Q: The target is a peptidoglycan endopeptidase from Sphingomonadaceae, possibly a single domain of it.

Target sequence: MTNPFVDRARALVGTRFRPQGRSPETGLDCVGLALAVFGIRANAVRRDYRLRGAHGQELSREVLRFFRRVGKVAAAPGDLVISSVALDQLHLSIISDGAFVHADGRIGRVVETPGTPSWPCEGVYRRRVRGES

Starting minibinder: NKDVEIFVILKRSTSKITQFEVIIKAKSEKEAKEVRREIVKRFAEKQKKFKNVEVFLSAVQKAGDGYKFTVYIFGKKLSEKDLEEIKSII

Structure prediction before any mutation:
């Protein structure tokens, strides 16, 4: 089974983590990783975009410009997962096969983590295909 | 799964991170990725056992006549018993 988003995510494993990082060459954070995997230009989203704050729905609303929401049970390889890692902190991951890919600041790199994200799930999203609208 | 030889090398062990290099003597990248996928599955099945650490895997890379990837374990310095447990999973 070939999924281009899984392939792209795995190709970025090892990329350096950088807060607010938007370029694989200099580093990525979790938003930057998602932009690179899903082919979304960095200038198509707000630059002051925050992953923290009482308005966790703000990120989800922006994501719906490029993704459609799917049910948690329907989650599949290549999907984007948004998780709540703290009361005011969101995290973005890409589902692979039996694992997920994400930018981890503690390791300092993009990594693949076995299993499913252990954090509460805020939503699962699937990249809109060309011509879908 | 069956007769592919693997070698596990402890590359780094500090108070916060442990790194194992996994060398896979596979004939093709596809075979090496299948081996890695099985190892990912084993770690996923034991995820609750590793509550105080987190496990991360790199992608498969070609290395000489075979392939390799890295397993990172983050959170604390691992005892020799812990290192043996990790090796047994791999």
């Amino acid at each position: 089974m070939t999924n281009p988003f899984v392939d792209r995510a795995r190709a970025l494993v090892g990329t350096r983590f950088r807060p607010q990082g938007r370029s694989p060459e200099t580093g990525l954070d979790c938003v930057g990783l998602a932009l690179a995997v899903f082919g979304i230009r960095a200038n198509a989203v707000r630059r002051d975009y925050r992953l923290r704050g009482a308005h966790g729905q703000e990120l989800s609303r922006e994501v719906l410009r490029f993704f459609r929401r799917v049910g948690k049970v329907a989650a599949a390889p290549g999907d984007l997962v948004i998780s709540s890692v703290a009361l005011d902190q969101l995290h973005l991951s890409i589902i692979s096969d039996g694992a997920f890919v994400h930018a981890d600041g503690r390791i300092g790199r993009v990594v693949e983590t076995p299993g499913t994200p252990s954090w509460p799930c805020e939503g699962v999203y699937r990249r809109r295909v060309r011509g879908e609208s | 799964n069956k007769d592919v030889e693997i070698f596990v090398i402890l590359k780094r062990s500090t108070s916060k991170i442990t790194q194992f290099e996994v060398i896979i003597k596979a004939k093709s990248e596809k075979e090496a990725k299948e081996v890695r996928r099985e190892i990912v599955k084993r770690f996923a099945e034991k995820q609750k056992k590793f509550k105080n650490v987190e496990v991360f895997l790199s992608a498969v890379q070609k290395a000489g006549d075979g392939y390799k990837f890295t397993v990172y374990i983050f959170g604390k310095k691992l005892s020799e018993k812990d290192l043996e447990e990790i090796k047994s999973i791999i």

A: All structures and outcomes here are computed predictions, not experimental measurements.

Q: What happens in the first trial, with Q47E, L57N and F74T in the binder?

A: Predicted affinity decreases, so the starting sequence remains the working design. Originally, helix residue Q47 grazes the target's P114, G115 and T116. In the binder's strands, L57 rests on target P114 and hydrogen-bonds backbone to backbone with target E112, while F74 covers target R106 and I107. The variant cannot be placed reliably. Losing hydrophobic surface may hurt, but the mutations cannot be judged separately.

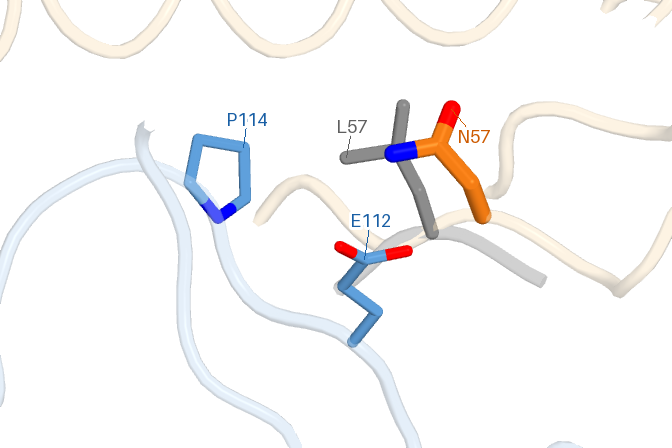
L57N beside target E112 and P114, with the old side chain gray, the new one orange and target residues blue. In every panel, a dashed line is a polar contact in that particular model; the description keeps to bonds found in a majority of the models.

Q: What about A44L with Q47E?

A: This scores below the working design and is dropped. The binder's A44 sits on its first helix against target P114, and the variant's position is uncertain. Leucine might crowd that spot, or glutamate might be unwelcome near the proline's nonpolar ring.

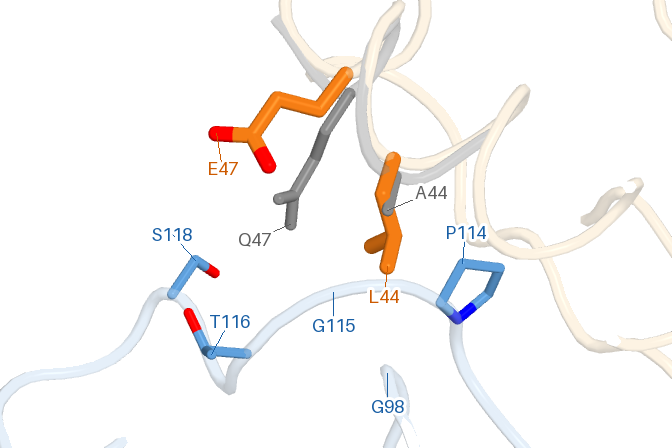
A44L and Q47E, laid onto the earlier design's pose, near target G98, P114, G115 and T116.

Q: How does the trial of E54Q and Y72W go?

A: Predicted affinity increases greatly, and both mutations enter the working design. Binder strand residue E54 forms a salt bridge with target R106 but also lies near the negatively charged target D104. Glutamine hydrogen-bonds to R106 without that repulsion. On the neighboring binder strand, Y72 has no lasting contact, whereas the larger tryptophan reaches target I107 and R109. Either change could explain the gain.

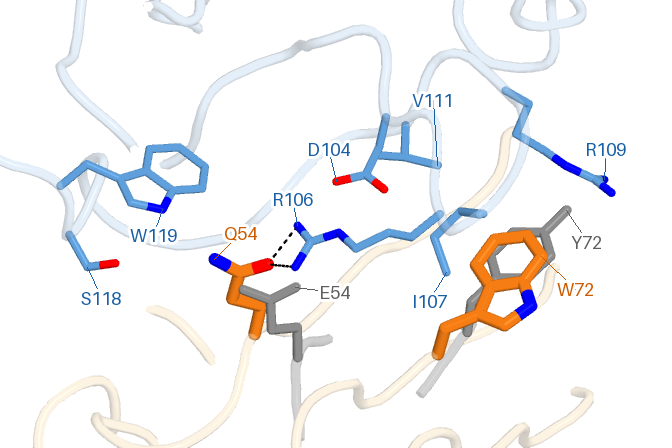
E54Q and Y72W with target D104, R106, I107 and R109.

Q: And L57R together with S58V?

A: The predicted effect is strongly negative, so neither is kept. The binder's L57 normally meets target E112 and P114, and its loop residue S58 only brushes target V13. No dependable arrangement emerges for the variant. A charged arginine may be a poor substitute for leucine against proline, though this trial does not isolate it.

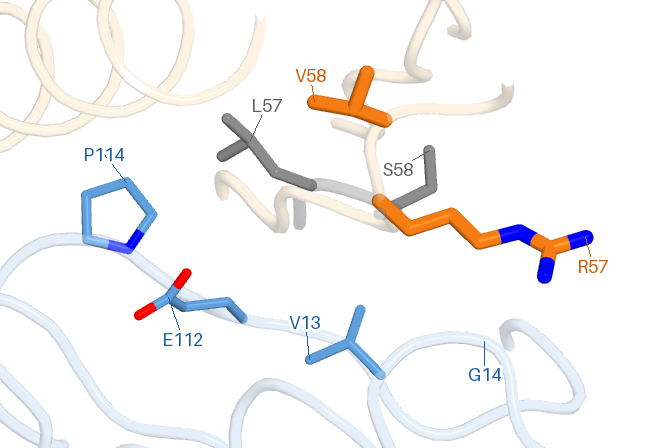
L57R and S58V, laid onto the earlier design's pose, near target V13, G14, E112 and P114.

Q: What does F56Y do alone?

A: It scores below the working design and is set aside. Binder strand residue F56 lies against target H102, D104, I107 and V111. Tyrosine adds hydrogen bonds to target D104 and R106, but the H102 contact disappears, as does the bond from binder Q54 to R106. The hydroxyl may be competing with Q54, so new hydrogen bonds need not bring a net gain.

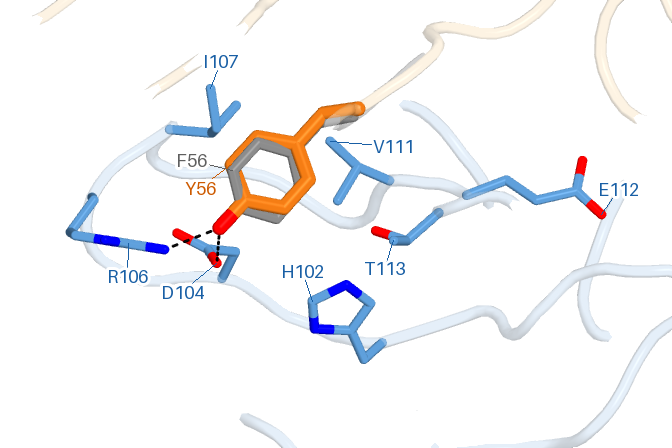
F56Y among target H102, D104, R106, I107 and V111.

Q: What comes of F43W and F56W?

A: Predicted affinity decreases sharply, and both are discarded. On the binder's helix, tryptophan 43 touches target P114 just as phenylalanine does. Tryptophan 56 retains target I107 and V111 but loses H102 and D104, and binder W72 parts from target R109. The larger rings may fit poorly, with neither clearly responsible.

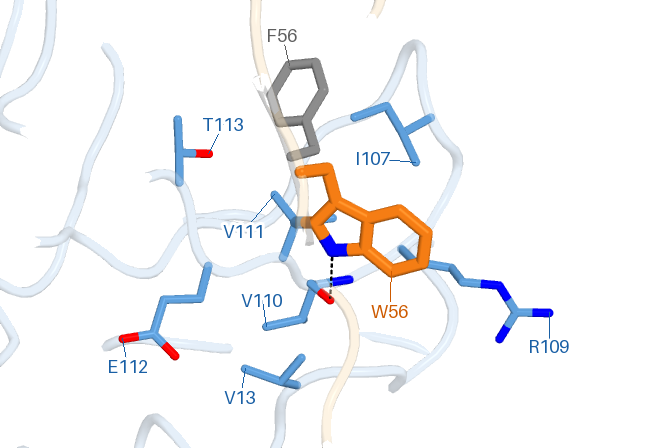
F56W with target I107, R109 and V111.

Q: How do I9F, V55I and F56N fare?

A: The predicted effect is positive, and all three are carried forward. Binder N56 keeps the contacts with target I107 and V111, gives up H102 and D104, and hydrogen-bonds to target T113. Next to it, I55 stays against target P114 but lacks the backbone bond V55 makes to T113. Binder strand position 9 has no steady target contact either way. A small polar side chain may suit position 56, although the credit belongs to the set.

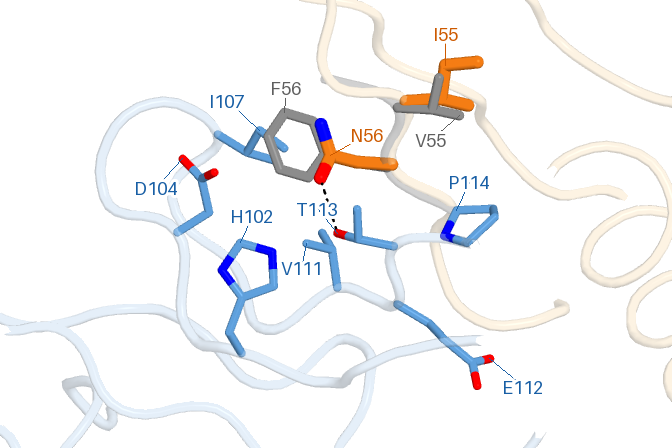
F56N and V55I near target I107, V111, T113 and P114.

Q: What is the result of R12K and K46N?

A: The pair scores above the working design and is adopted. Neither binder position, 12 in the first strand or 46 in the first helix, consistently touches the target before or after. Binder Q47 also loses its contact with target G115 and its hydrogen bond to the T116 backbone. The contacts do not explain the gain.

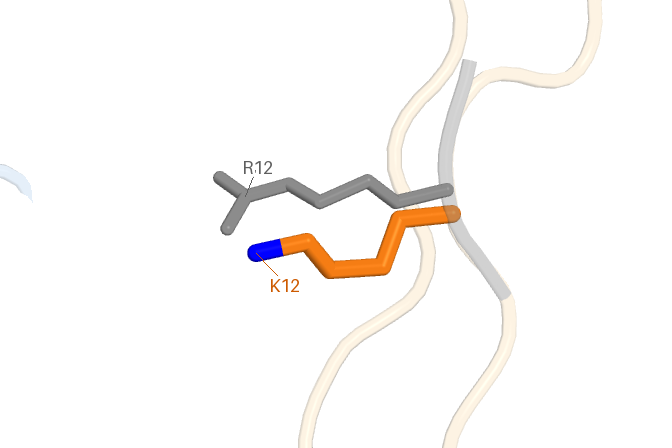
R12K, with no target residue close enough to be drawn.

Q: What does Q47L change?

A: Predicted affinity increases, and the working design now includes L47. The glutamine only skims target P114, G115 and T116, while leucine settles against P114. Binder V40 loses its own contact with that proline. A nonpolar side chain plausibly suits the ring better than an amide, and here the gain traces to a single mutation.

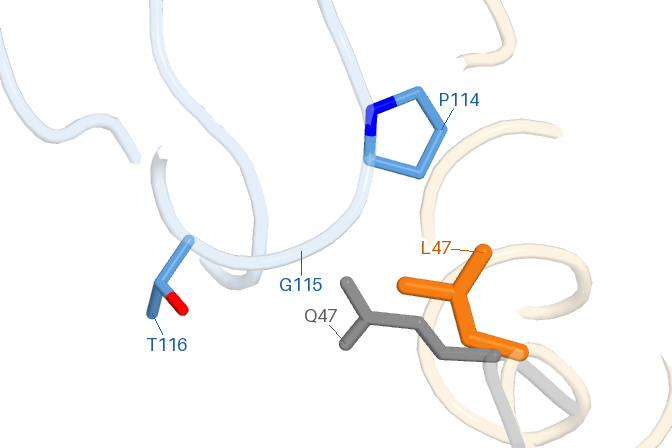
Q47L beside target P114, G115 and T116.

Q: Where do F43E and Q54R lead?

A: They score far below the working design and are not retained. Binder E43 still touches target P114, but puts a charge where an aromatic ring was. Binder R54 stays against target T113 without glutamine's hydrogen bond to R106. Along the helix, binder V40 shifts from target E112 to P114, and binder R36 touches E112 while nearing the similarly charged target R10. Both mutations could be costly.

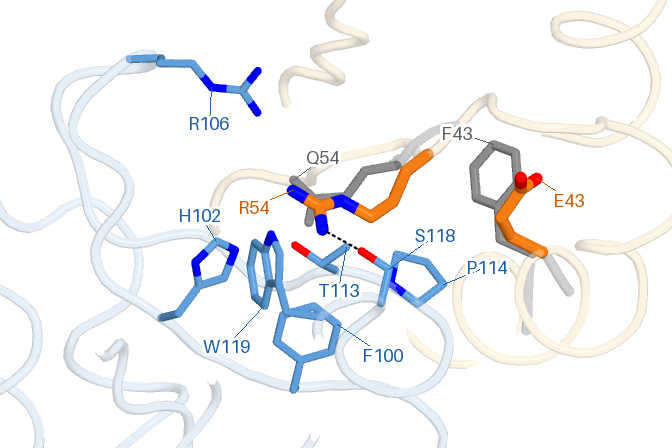
Q54R and F43E near target R106, T113 and P114.

Q: How about R36A with Q54E?

A: The predicted effect is strongly negative, leaving the working design unchanged. Beforehand, binder helix residue R36 forms a salt bridge with target E112, and binder Q54 engages target R106 and T113. The variant's placement is unreliable. Alanine cannot make the salt bridge, and glutamate may bring back the repulsion with target D104.

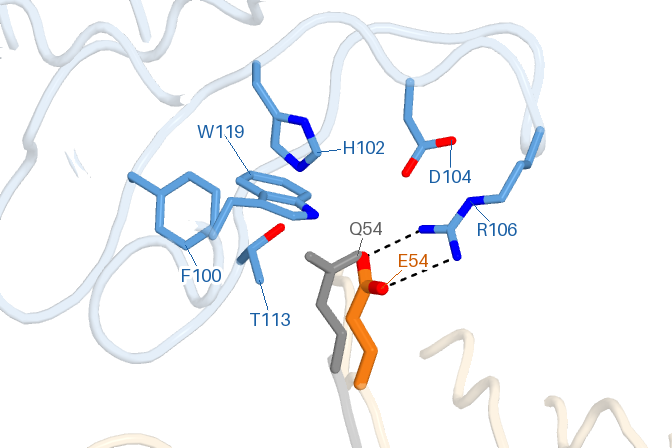
Q54E with target D104, R106 and T113.

Q: What happens with L57R by itself?

A: Predicted affinity decreases steeply, and leucine stays. No trustworthy complex is predicted, so the arginine's contacts are unknown. The binder's backbone bond to target E112 does not in principle require leucine, but the side chain's fit against target P114 may hold the strand in position to make it.

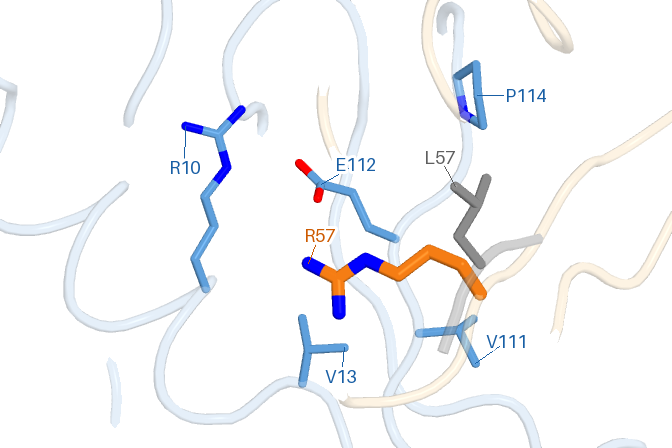
L57R, laid onto the earlier design's pose, near target V111, E112 and P114.

Q: And Q54R by itself?

A: It scores below the working design, which keeps Q54. Arginine maintains the contact with target T113 and reaches target W119, but replaces the hydrogen bond to target R106 with neighboring positive charges. With both D104 and R106 nearby on the target, a neutral amide seems to suit this spot better than either charge.

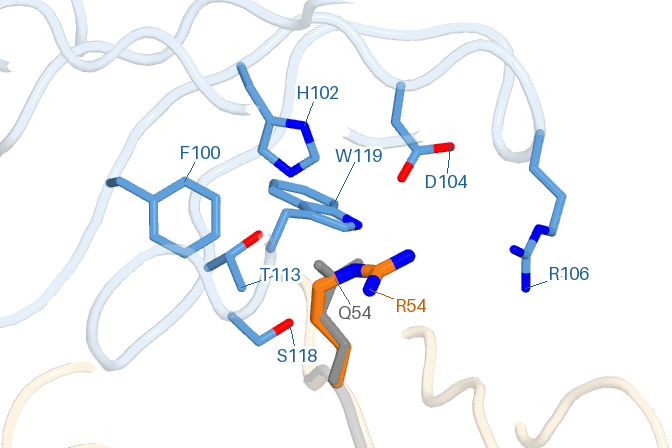
Q54R among target D104, R106, T113 and W119.

Q: What does the trial of A44M and S58V show?

A: Its predicted effect is very negative, and neither mutation goes forward. Binder A44 now sits against target G98, and methionine extends that contact to P114. Binder V58 meets target R109, where serine only grazes V13. Meanwhile, binder V40 loses target E112 and binder W72 loses target V111. The added bulk may push the binder out of its earlier fit.

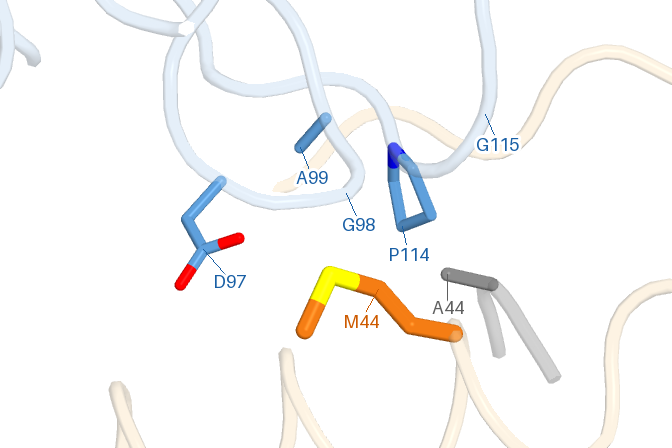
A44M near target G98 and P114.

Q: What does R36A do alone?

A: Predicted affinity decreases, so arginine is retained. The salt bridge to target E112 vanishes, and alanine makes no stable contact instead, which suggests the charge pair is useful. The drop is smaller than with R36A and Q54E together, implying that glutamate at binder position 54 carries its own cost.

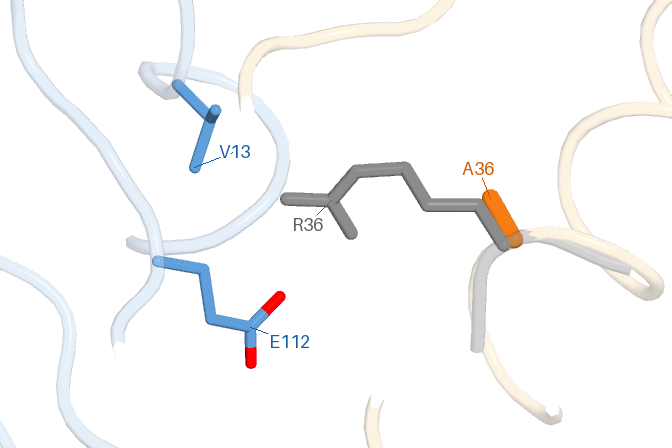
R36A with target V13 and E112.

Q: How do L57Y and W72V turn out?

A: They score far below the working design and are dropped. Binder L57 ordinarily meets target E112 and P114, while binder W72 covers target I107 and V111. The variant has no well-defined position. Tyrosine may fit poorly beside the proline, and valine may be too short to reach the hydrophobic patch.

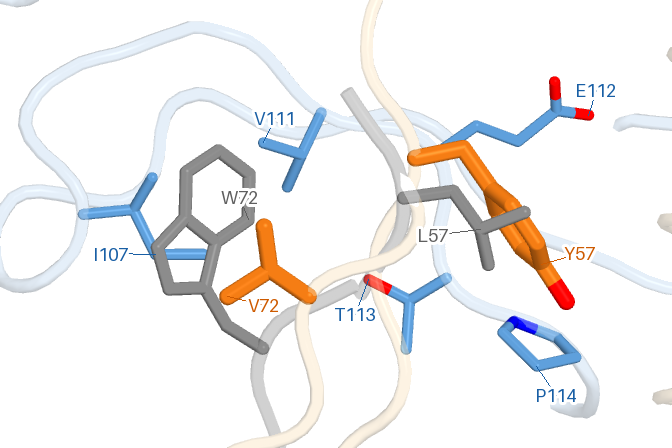
L57Y and W72V near target I107, V111, E112 and P114.

Q: What follows from R37Y, L57W and S58V?

A: Predicted affinity decreases greatly, and none is adopted. On the binder's helix, Y37 keeps arginine's contact with target R10 without the charge repulsion, but binder R36 now approaches R10. Binder W57 preserves the E112 backbone bond and P114 contact, and V58 only brushes target V13, G14 and V111. Binder V40 gains target P114, while Q54 loses target T113 and W72 loses target V111. Bulkier residues may displace the binder's sheet, though no single cause is established.

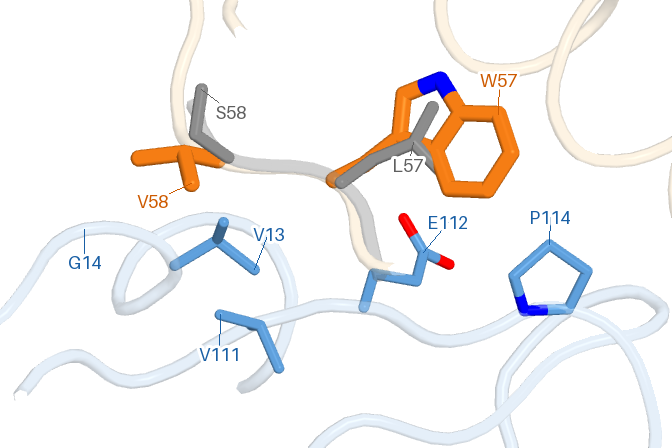
L57W and S58V near target V13, G14, V111, E112 and P114.

Q: What about L47I and F74A?

A: The predicted effect is strongly negative, so the working design stands. Binder I47 touches target P114 as leucine does, whereas binder A74 loses the phenylalanine's contacts with target R106 and I107. Removing the ring is the likelier cause, but isoleucine's different shape could contribute.

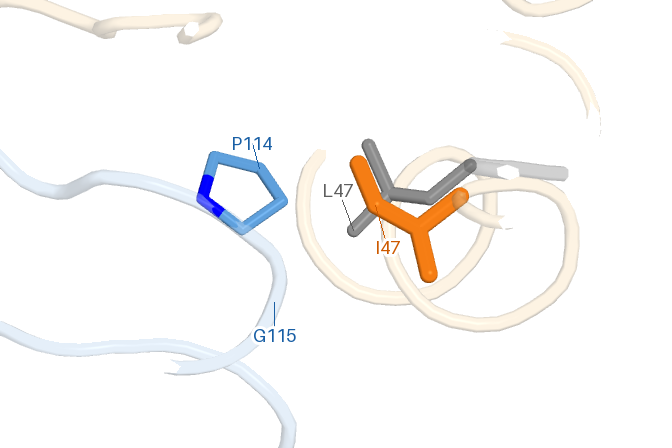
L47I beside target P114 and G115.

Q: Which design is best overall?

A: It is the one carrying I9F, R12K, K46N, Q47L, E54Q, V55I, F56N and Y72W. It scores far above the start, and its interface is confidently predicted.

Final sequence: NKDVEIFVFLKKSTSKITQFEVIIKAKSEKEAKEVRREIVKRFAENLKKFKNVQINLSAVQKAGDGYKFTVWIFGKKLSEKDLEEIKSII

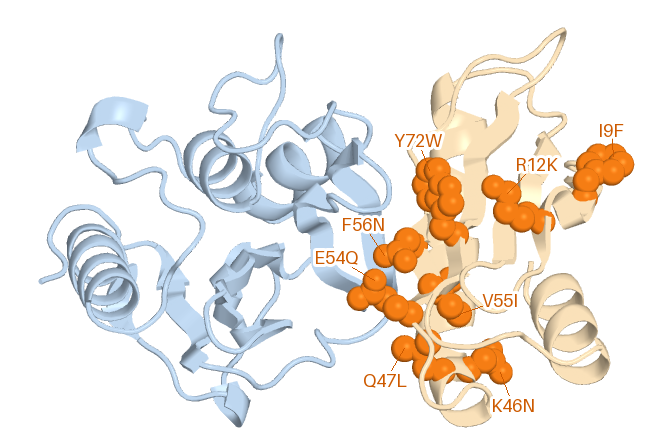
The whole final complex, with the target pale blue, the binder pale orange and side chains that differ from the start as orange spheres.

Q: What does this target want from a binder?

A: The predictions favor nonpolar side chains around target P114, supplied by binder F43, L47 and L57, with the backbone of L57 hydrogen-bonded to target E112. They also favor arginine at binder position 36 to pair with E112, and neutral glutamine at 54 to bond with target R106. The best design puts N56 against target T113 and the aromatic W72 and F74 over target I107, though the evidence for these comes from combined mutations.

The clearest things to avoid in the binder are arginine at 57, either charge at 54, tyrosine at 56 and removal of R36. More tentatively, the predictions favor keeping 44 and 58 small, 72 and 74 large, and acidic side chains away from target P114.